# Designing a minibinder against NAD(P)H:quinone oxidoreductase

## The target and its site

The target is NAD(P)H:quinone oxidoreductase from Enterobacteriaceae, an enzyme that uses NAD(P)H to reduce quinones; the chain shown may be only one of its domains. The binder is a 93-residue helical minibinder. All structures and outcomes below are computed, and none has been measured in a lab.

Target sequence: MIAITGATGQLGHYVIESLMKTVPASQIVAIVRNPAKAQALTAQGITVRQADYGDEAALTSALQGVEKTTADLFQRSGSTCPAAS

Starting binder sequence: SSSEKKRVKLVKHTDAMIDVLDDMVDDMSDEPDEEAKKAFLEAAAAVVTSAGNKEKFENAYKKVKKLAGKNPKAAKKMGKLEKPKNAILDIIS

This is the structural model for those sequences.
Amino acid sequence: MIAITGATGQLGHYVIESLMKTVPASQIVAIVRNPAKAQALTAQGITVRQADYGDEAALTSALQGVEKTTADLFQRSGSTCPAAS
Amino acid sequence: SSSEKKRVKLVKHTDAMIDVLDDMVDDMSDEPDEEAKKAFLEAAAAVVTSAGNKEKFENAYKKVKKLAGKNPKAAKKMGKLEKPKNAILDIIS
Repeated sequence: MIAITGATGQLGHYVIESLMKTVPASQIVAIVRNPAKAQALTAQGITVRQADYGDEAALTSALQGVEKTTADLFQRSGSTCPAAS
Repeated sequence: SSSEKKRVKLVKHTDAMIDVLDDMVDDMSDEPDEEAKKAFLEAAAAVVTSAGNKEKFENAYKKVKKLAGKNPKAAKKMGKLEKPKNAILDIIS
């Protein structure tokens, strides 16, 4: 499960569109401040969770069960460098 | 979970950058050069999606700075990115 923040802005839409080329909508969670703005995301089959990004406790709750976020989409997922193996 | 707290802080600061970058994308909409607008959007997306990798994050940030410098409104907003950028680098270094 992958959480996308800022999902209702232009940048968030671009990130989601790019991600959906390789990841099904059912694996995406949009973390939004105002769920009323997220109707287009829900229509795409994306799960919406509400959190104020300034509230770390709310973010912790919203990120439950999430393996990756926007910030770490391009990290190496368990890959080793050729020199390491 | 200290790694959960680290992730939460990383997300918080990345979102602060997203807010500024979205405004800068709006500023760049005035650019007649469609390729420059697209390049900026791509570089901005790379900044916020690469915050877990110092090398990729710094490279993407340099591209954003270079492209934003073409637009006076966007260039003025570059300073707003310094605080969240430094916070992210502090977390991932």

The site combines two target helices with the loops beside them. One helix offers Gln10, Leu11, Tyr14, Val15 and Ser18; the other offers Glu56, Leu59, Thr60 and Leu63. The loops add Tyr53, Arg33 and the stretch from Val66 to Phe74, so greasy patches sit close to charged groups and exposed backbone.

In the starting design, binder helix 1 ran across both target helices, from Arg7 near Val66 and Glu67 to Asp26 near Gln10. Binder helix 2 covered Leu11 and Tyr14, the loop after it paired backbone to backbone with the target's Ala71, and Lys56 on helix 3 reached the backbone of Phe74.

## Along helix 1 and across to Phe74

The first design carried two substitutions in the binder, Asp15 to Met and Ala45 to Lys. Compared with the starting design, it was predicted to give equivalent binding, so the start remained the current lead. Asp15 had rested on the target's Tyr53; Met15 kept that contact and added Thr5. Lys45 stayed against Tyr14 and gained Val15 and a hydrogen bond to Ser18. The added contacts brought no predicted benefit, and the contacts alone don't say why.

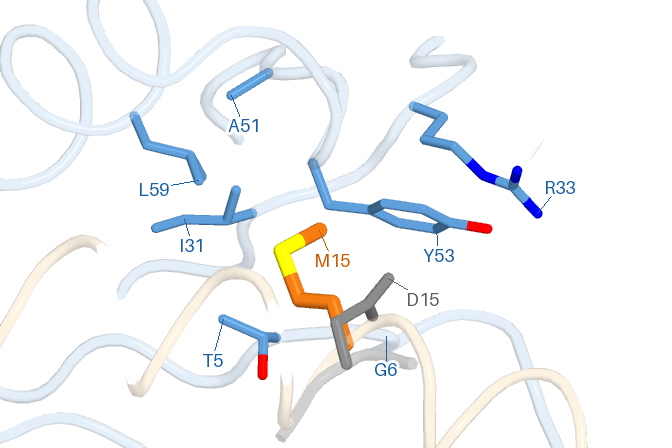
Asp15 to Met in the binder, with the old side chain gray, the new one orange, and target residues including Tyr53, Thr5 and Leu59 blue. Only one of the repeated predictions is pictured each time, with dashes for its possible hydrogen bonds; the text goes by what most predictions agree on, which may be fewer bonds.

The next design paired Arg7 to Ala with Asp22 to Glu. What this pair did to predicted binding, relative to the current lead, was reduce it. Arg7 had hydrogen-bonded to the backbone of the target's Val66 and Glu67, and Ala7 made only slight contact with Leu63 and Thr69. Glu22 kept Asp22's bonds to the backbone of Gln10 and Leu11. Loss of the arginine's polar reach may have contributed, but the pair was judged together. The lead stood.

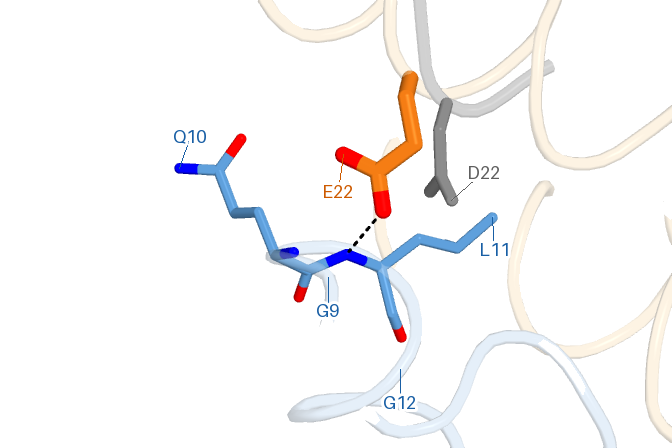
Asp22 to Glu in the binder, beside the target's Gly9, Gln10, Leu11 and Gly12.

Two substitutions followed at the other end of the site, Gly52 to Ser and Lys56 to Tyr. Given both, predicted binding rose, and this design became the current lead. Ser52 kept the backbone pairing with the target's Ala71 and added a side-chain hydrogen bond to that residue's backbone. Lys56 had bonded to the backbone of Phe74, whereas Tyr56 lay against the side chains of Phe74 and Arg76. An aromatic ring plausibly suits that pair, though the two changes were not separated.

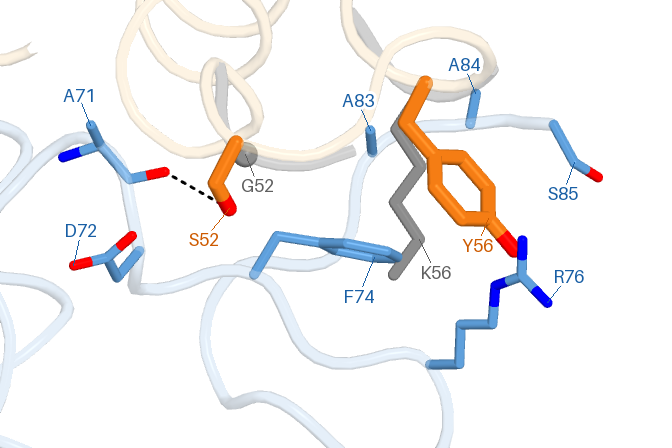
Lys56 to Tyr and Gly52 to Ser in the binder, near the target's Ala71, Asp72, Phe74 and Arg76.

Lys9 to His was tested alone. Predicted verdict: neutral. Lys9 had made only marginal contact with the target's Glu56, while His9 packed against it and formed a hydrogen bond. Lys12 already paired with the same glutamate, so a second polar partner may have added little. The lead was unchanged.

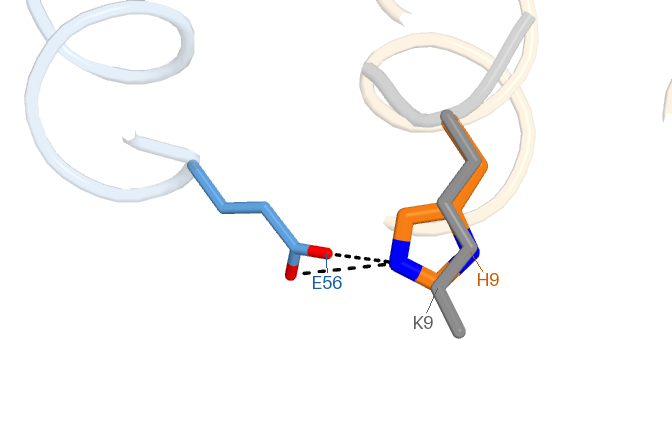
Lys9 to His in the binder, facing the target's Glu56.

Asp15 to Ala, again a single substitution, was predicted to produce tighter binding than the current lead, and it was carried forward. Asp15 had formed a salt bridge with the target's Arg33 and touched Tyr53; Ala15 kept only Tyr53. The lost salt bridge would suggest the opposite result, so the contacts don't fully explain the gain. One inference is that a small, uncharged residue sits more easily against the tyrosine.

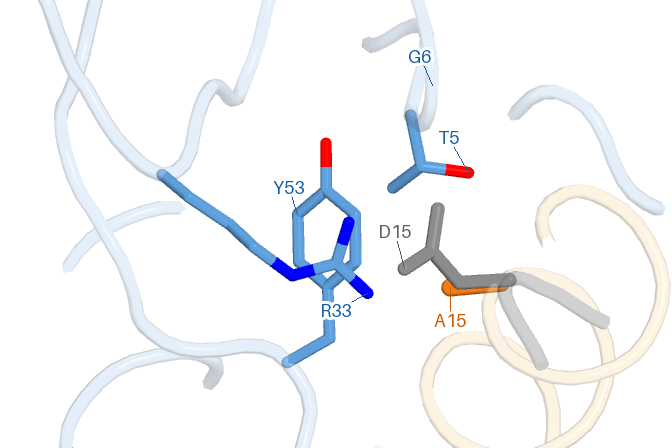
Asp15 to Ala in the binder, near the target's Tyr53, Arg33, Thr5 and Gly6.

## From the Glu56 edge to the ends of helix 2

Next came Lys12 to Tyr. What this substitution did to predicted binding, relative to the current lead, was reduce it. Lys12 had paired with the target's Glu56 through a salt bridge while lying against Gly54 and Leu59. Tyr12 kept those neighbors and added Tyr53, but it carries no positive charge to answer the glutamate, which probably accounts for the drop. Lys12 stayed.

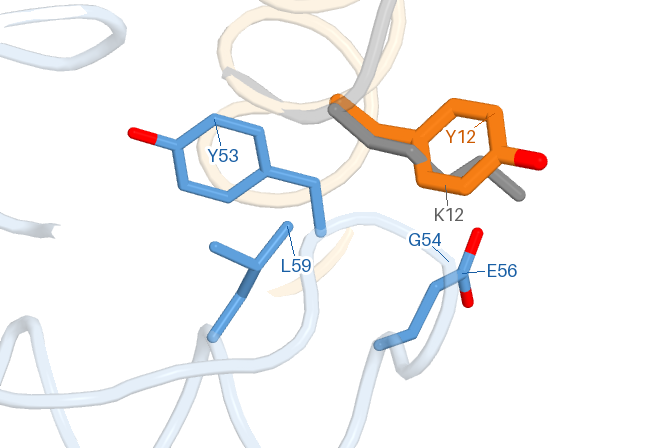
Lys12 to Tyr in the binder, among the target's Tyr53, Gly54, Glu56 and Leu59.

The following design combined Thr14 to Met with Tyr56 to Ala. Predicted binding dropped, and the lead was kept. Thr14 had only grazed the target's Ala71, and Met14 found no lasting contact. Ala56 still met Phe74 but no longer reached Arg76. The missing aromatic ring is a reasonable suspect, but contacts were also lost at the binder's Leu10 and Ile18, and the two substitutions cannot be told apart.

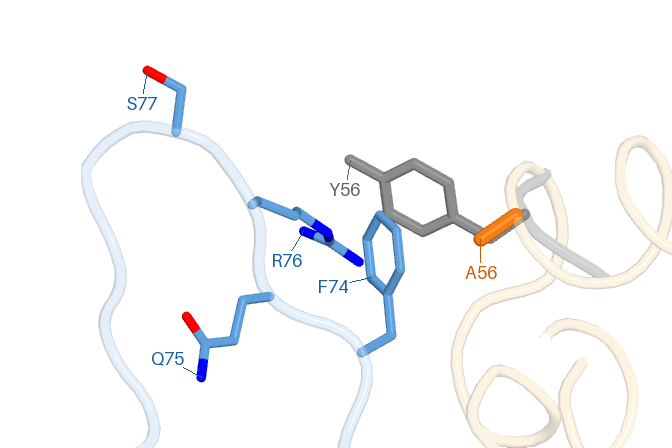
Tyr56 to Ala in the binder, near the target's Phe74 and Arg76.

A triple design introduced Asp22 to Thr, Glu42 to Asp and Ala51 to Ile. Predicted verdict: a large loss. Asp22 had bonded to the backbone of the target's Gln10 and Leu11, and Thr22 only brushed them. Asp42 gained a hydrogen bond to Tyr14, while Ile51 lost the backbone pairing with Ala71 that Ala51 had made. Losing polar anchors at two places fits the size of the fall, without dividing the blame. The lead did not change.

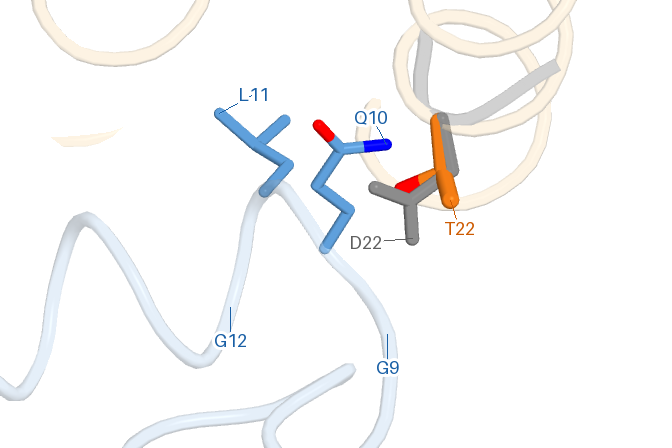
Asp22 to Thr in the binder, beside the target's Gly9, Gln10, Leu11 and Gly12.

Another triple followed: Ala15 to Arg, Glu42 to Tyr and Ala51 to Ile. Compared with the current lead, it was predicted to produce much looser binding, and it was dropped. Arg15 still touched the target's Tyr53 and Tyr42 lay against Tyr14, but the backbone pairing of residue 51 with Ala71 was again missing, as was that of Thr49 with Leu73. Ile51's bulk may disturb this stretch, though the larger residues at 15 and 42 could share the cost.

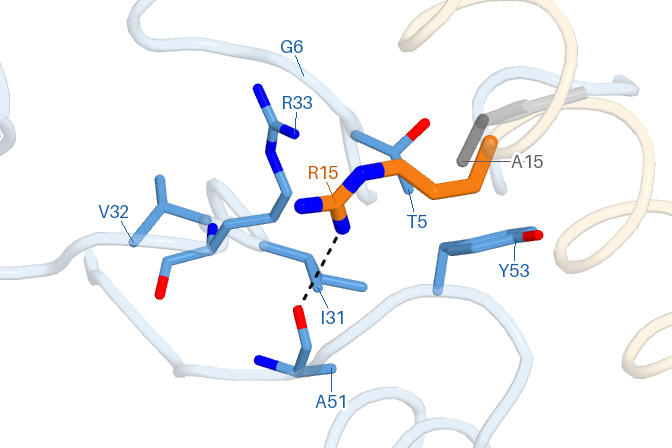
Ala15 to Arg in the binder, near the target's Tyr53, Arg33, Thr5 and Gly6.

## The Ala71 loop and its neighbors

Ser50 to Met was made alone. What it did to predicted binding, relative to the current lead, was reduce it. Both side chains lay against the target's Phe74, so the direct contact survived. Nearby, however, Ser52 lost its side-chain bond to the backbone of Ala71. A long, greasy residue may crowd the loop at this point. Ser50 was retained.

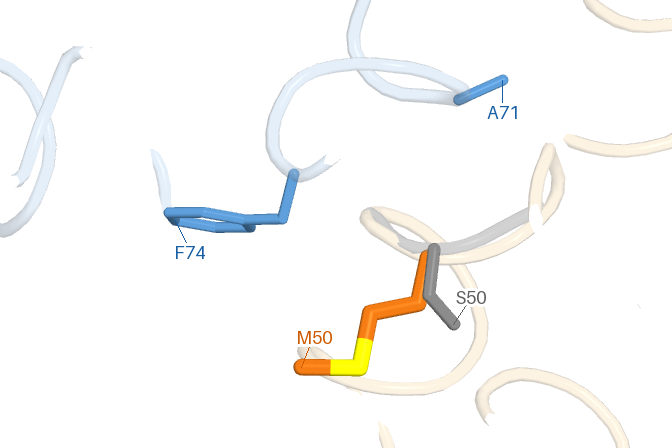
Ser50 to Met in the binder, near the target's Phe74 and Ala71.

With Ser52 to Arg as the only substitution, predicted binding stayed level, and the lead held. Ser52 had bonded to the target's Ala71 through both its backbone and its side chain. Arg52 gave up those bonds and formed a salt bridge with Asp72 instead. The new charge pairing may roughly have paid for the lost hydrogen bonds.

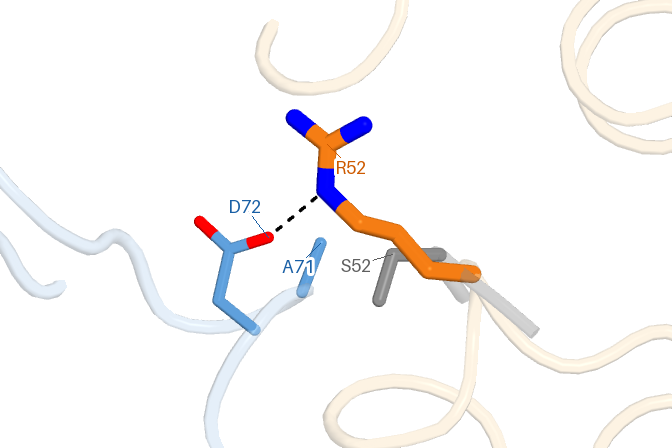
Ser52 to Arg in the binder, between the target's Ala71 and Asp72.

Three substitutions came together next: Ala15 to Phe, Tyr56 to Gly and Ala74 to Val. Predicted verdict: loss. Phe15 reached the target's Thr5 and Gly6 as well as Tyr53, while Gly56 lost contact with Phe74 and Arg76 altogether. Residue 74 of the binder had no steady contact before or after. Removing the Tyr56 ring is a likely contributor, but the larger residue at 15 may matter too. The lead remained.

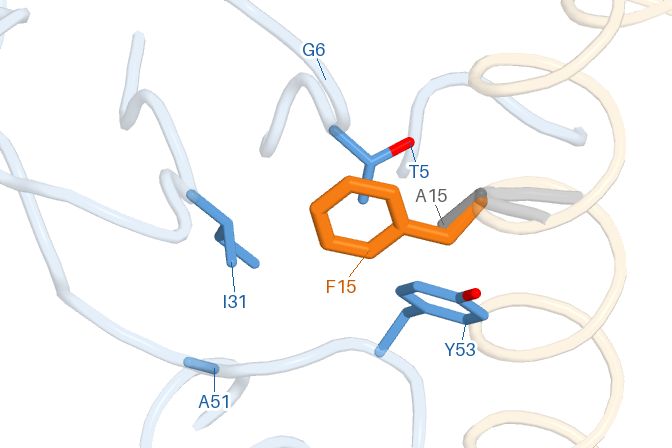
Ala15 to Phe in the binder, near the target's Tyr53, Thr5 and Gly6.

## The Leu11 and Tyr14 helix

Asp22 to Glu now returned as a single substitution. Compared with the current lead, it was predicted to produce looser binding, so Asp22 stayed. Glu22 kept the bonds to the backbone of the target's Gln10 and Leu11 and added one to Gly12. Its own contacts therefore don't explain the drop. Since the charge was unchanged, the extra length is the plausible culprit.

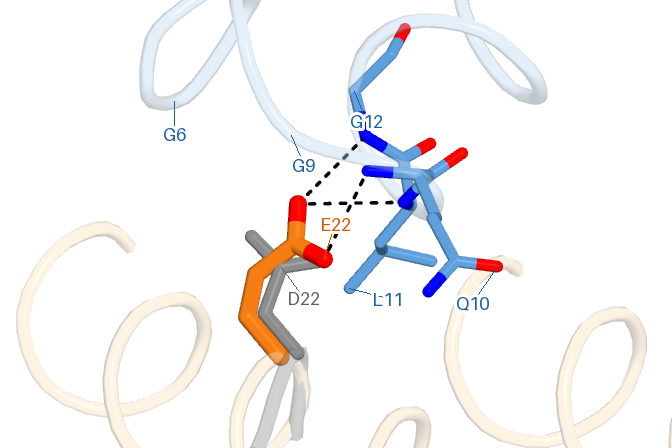
Asp22 to Glu in the binder, beside the target's Gly9, Gln10, Leu11 and Gly12.

A further triple joined Thr14 to Val, Val25 to Leu and Ala45 to Phe. What it did to predicted binding, relative to the current lead, was improve it, and it became the new lead. Val14 still only skimmed the target's Ala71. Leu25 extended from Gln10 onto Leu11, and Phe45 covered Tyr14, Val15 and Ser18 where Ala45 had met Tyr14 alone. More nonpolar surface over this helix probably helped, though no single substitution can claim the gain.

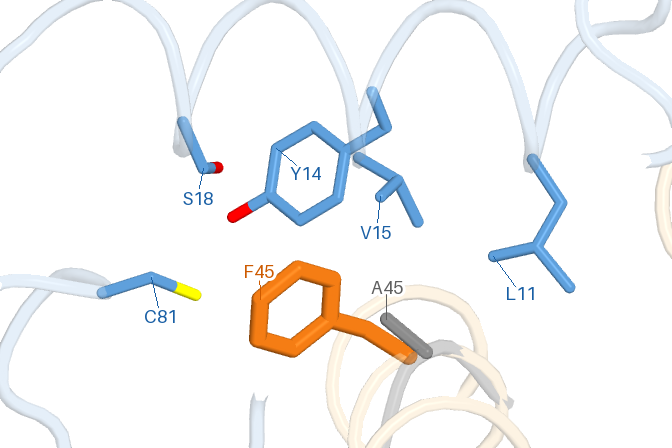
Ala45 to Phe in the binder, over the target's Tyr14, Val15, Ser18 and Leu11.

## Across the loop and both helices

Ser50 to Ile was tried alone. Given this substitution, predicted binding dropped sharply, and the lead was kept. Ile50 still lay on the target's Phe74, but Tyr56 lost its hold on that same residue and Ser52 lost a hydrogen bond to Asp72. As with methionine here, a bulky nonpolar side chain seems to unsettle its neighbors.

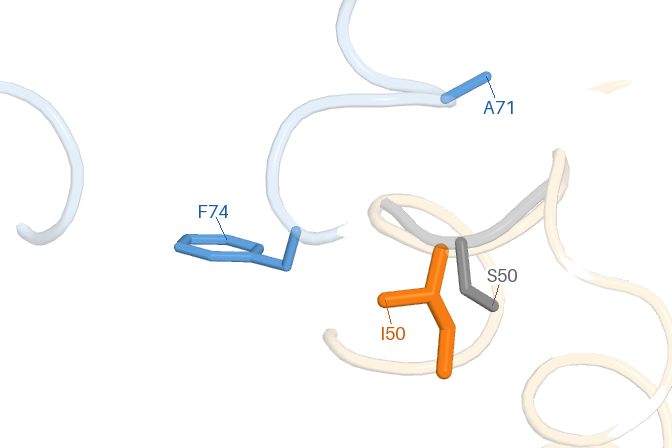
Ser50 to Ile in the binder, near the target's Phe74 and Ala71.

Leu10 to Phe and Ala44 to Asn formed the next pair. Predicted verdict: a large loss. Phe10 stayed on the target's Ala71 and Asn44 stayed on Leu11, so the direct contacts barely register the change. Asparagine's polarity is a poor match for a leucine, which may be part of the reason, but the phenylalanine cannot be cleared. The lead was untouched.

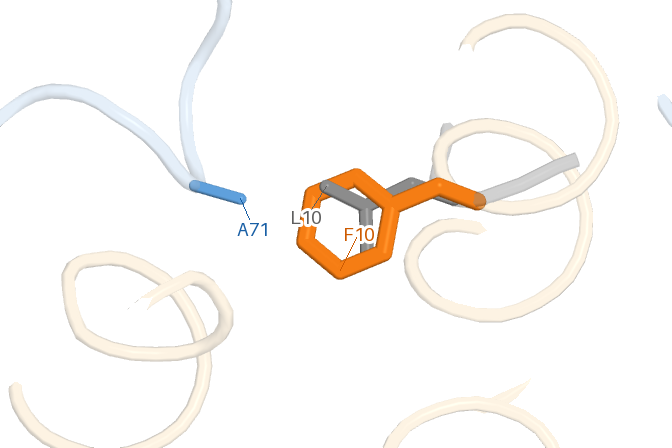
Leu10 to Phe in the binder, against the target's Ala71.

Val8 to Tyr, Ala15 to Met and Thr49 to Phe were then combined. Compared with the current lead, the trio was predicted to produce much looser binding, and it was set aside. Thr49 had paired backbone to backbone with the target's Leu73 and Phe74. Phe49 touched more side chains but lost that pairing. Tyr8 gave up Thr60, and Met15 spread onto Thr5 and Leu59. The lost backbone bonds may weigh heavily, but the three effects remain entangled.

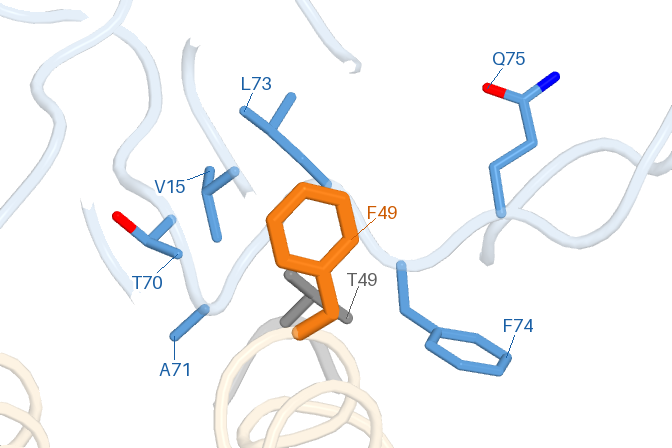
Thr49 to Phe in the binder, near the target's Leu73, Phe74, Val15 and Thr70.

Asp22 to Tyr was a single substitution. What it did to predicted binding, relative to the current lead, was reduce it greatly. Tyr22 rested on the target's Gly9 and Gln10 but made none of Asp22's hydrogen bonds to the backbone of Gln10 and Leu11. Loss of the compact, charged side chain is the likely reason. The lead stood unchanged.

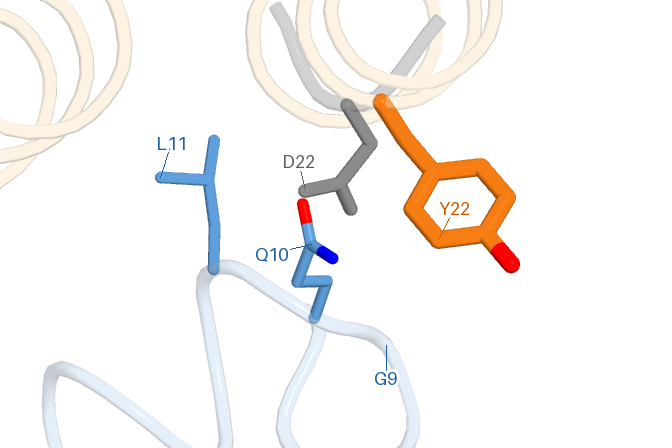
Asp22 to Tyr in the binder, beside the target's Gly9, Gln10 and Leu11.

The best design overall was therefore the one that brought in Val14, Leu25 and Phe45 on top of Ser52, Tyr56 and Ala15. It was predicted to bind far better than the start.

Final binder sequence: SSSEKKRVKLVKHVAAMIDVLDDMLDDMSDEPDEEAKKAFLEAAFAVVTSASNKEYFENAYKKVKKLAGKNPKAAKKMGKLEKPKNAILDIIS

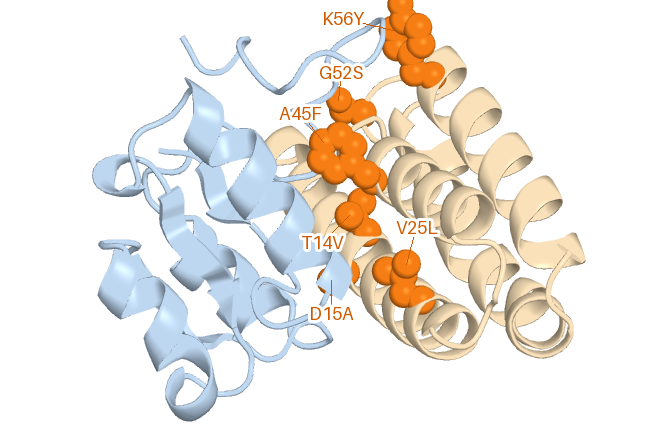
The whole final complex, with the target pale blue, the binder pale orange, and side chains that differ from the start shown as orange spheres.

## What this target wants from a binder

The clearest lesson concerns binder position 22, beside the target's Gln10 and Leu11. The predictions favor aspartate there: glutamate and tyrosine each lost ground when tested alone. The position seems to want a short acidic side chain that can bond to exposed backbone.

Position 12 favors lysine, whose charge answers Glu56; tyrosine was predicted to be worse. Position 9, at the same edge, tolerated histidine and offers little leverage.

Position 15, against Tyr53, favored alanine over aspartate in a clean comparison. Larger residues never produced a predicted gain there, but each was tested alongside other changes, so the case for keeping it small is suggestive.

Around Ala71 and Phe74, the predictions favor a small polar residue at position 50, where methionine and isoleucine each did worse alone. Position 52 accepted either serine or arginine. Keeping the backbone pairing of residues 49 and 51 looks prudent, since designs that lost it alongside bulkier side chains there fell far, though never in isolation. Tyrosine at 56 fits Phe74 and Arg76, and designs that removed it did worse, but always with other changes present.

Over Leu11, Tyr14 and Val15, nonpolar side chains at 25 and 45 look favorable as part of a set that also changed position 14. The broader caution is that extra contact was not enough: several substitutions touched more of the target yet were predicted to bind no better, or worse.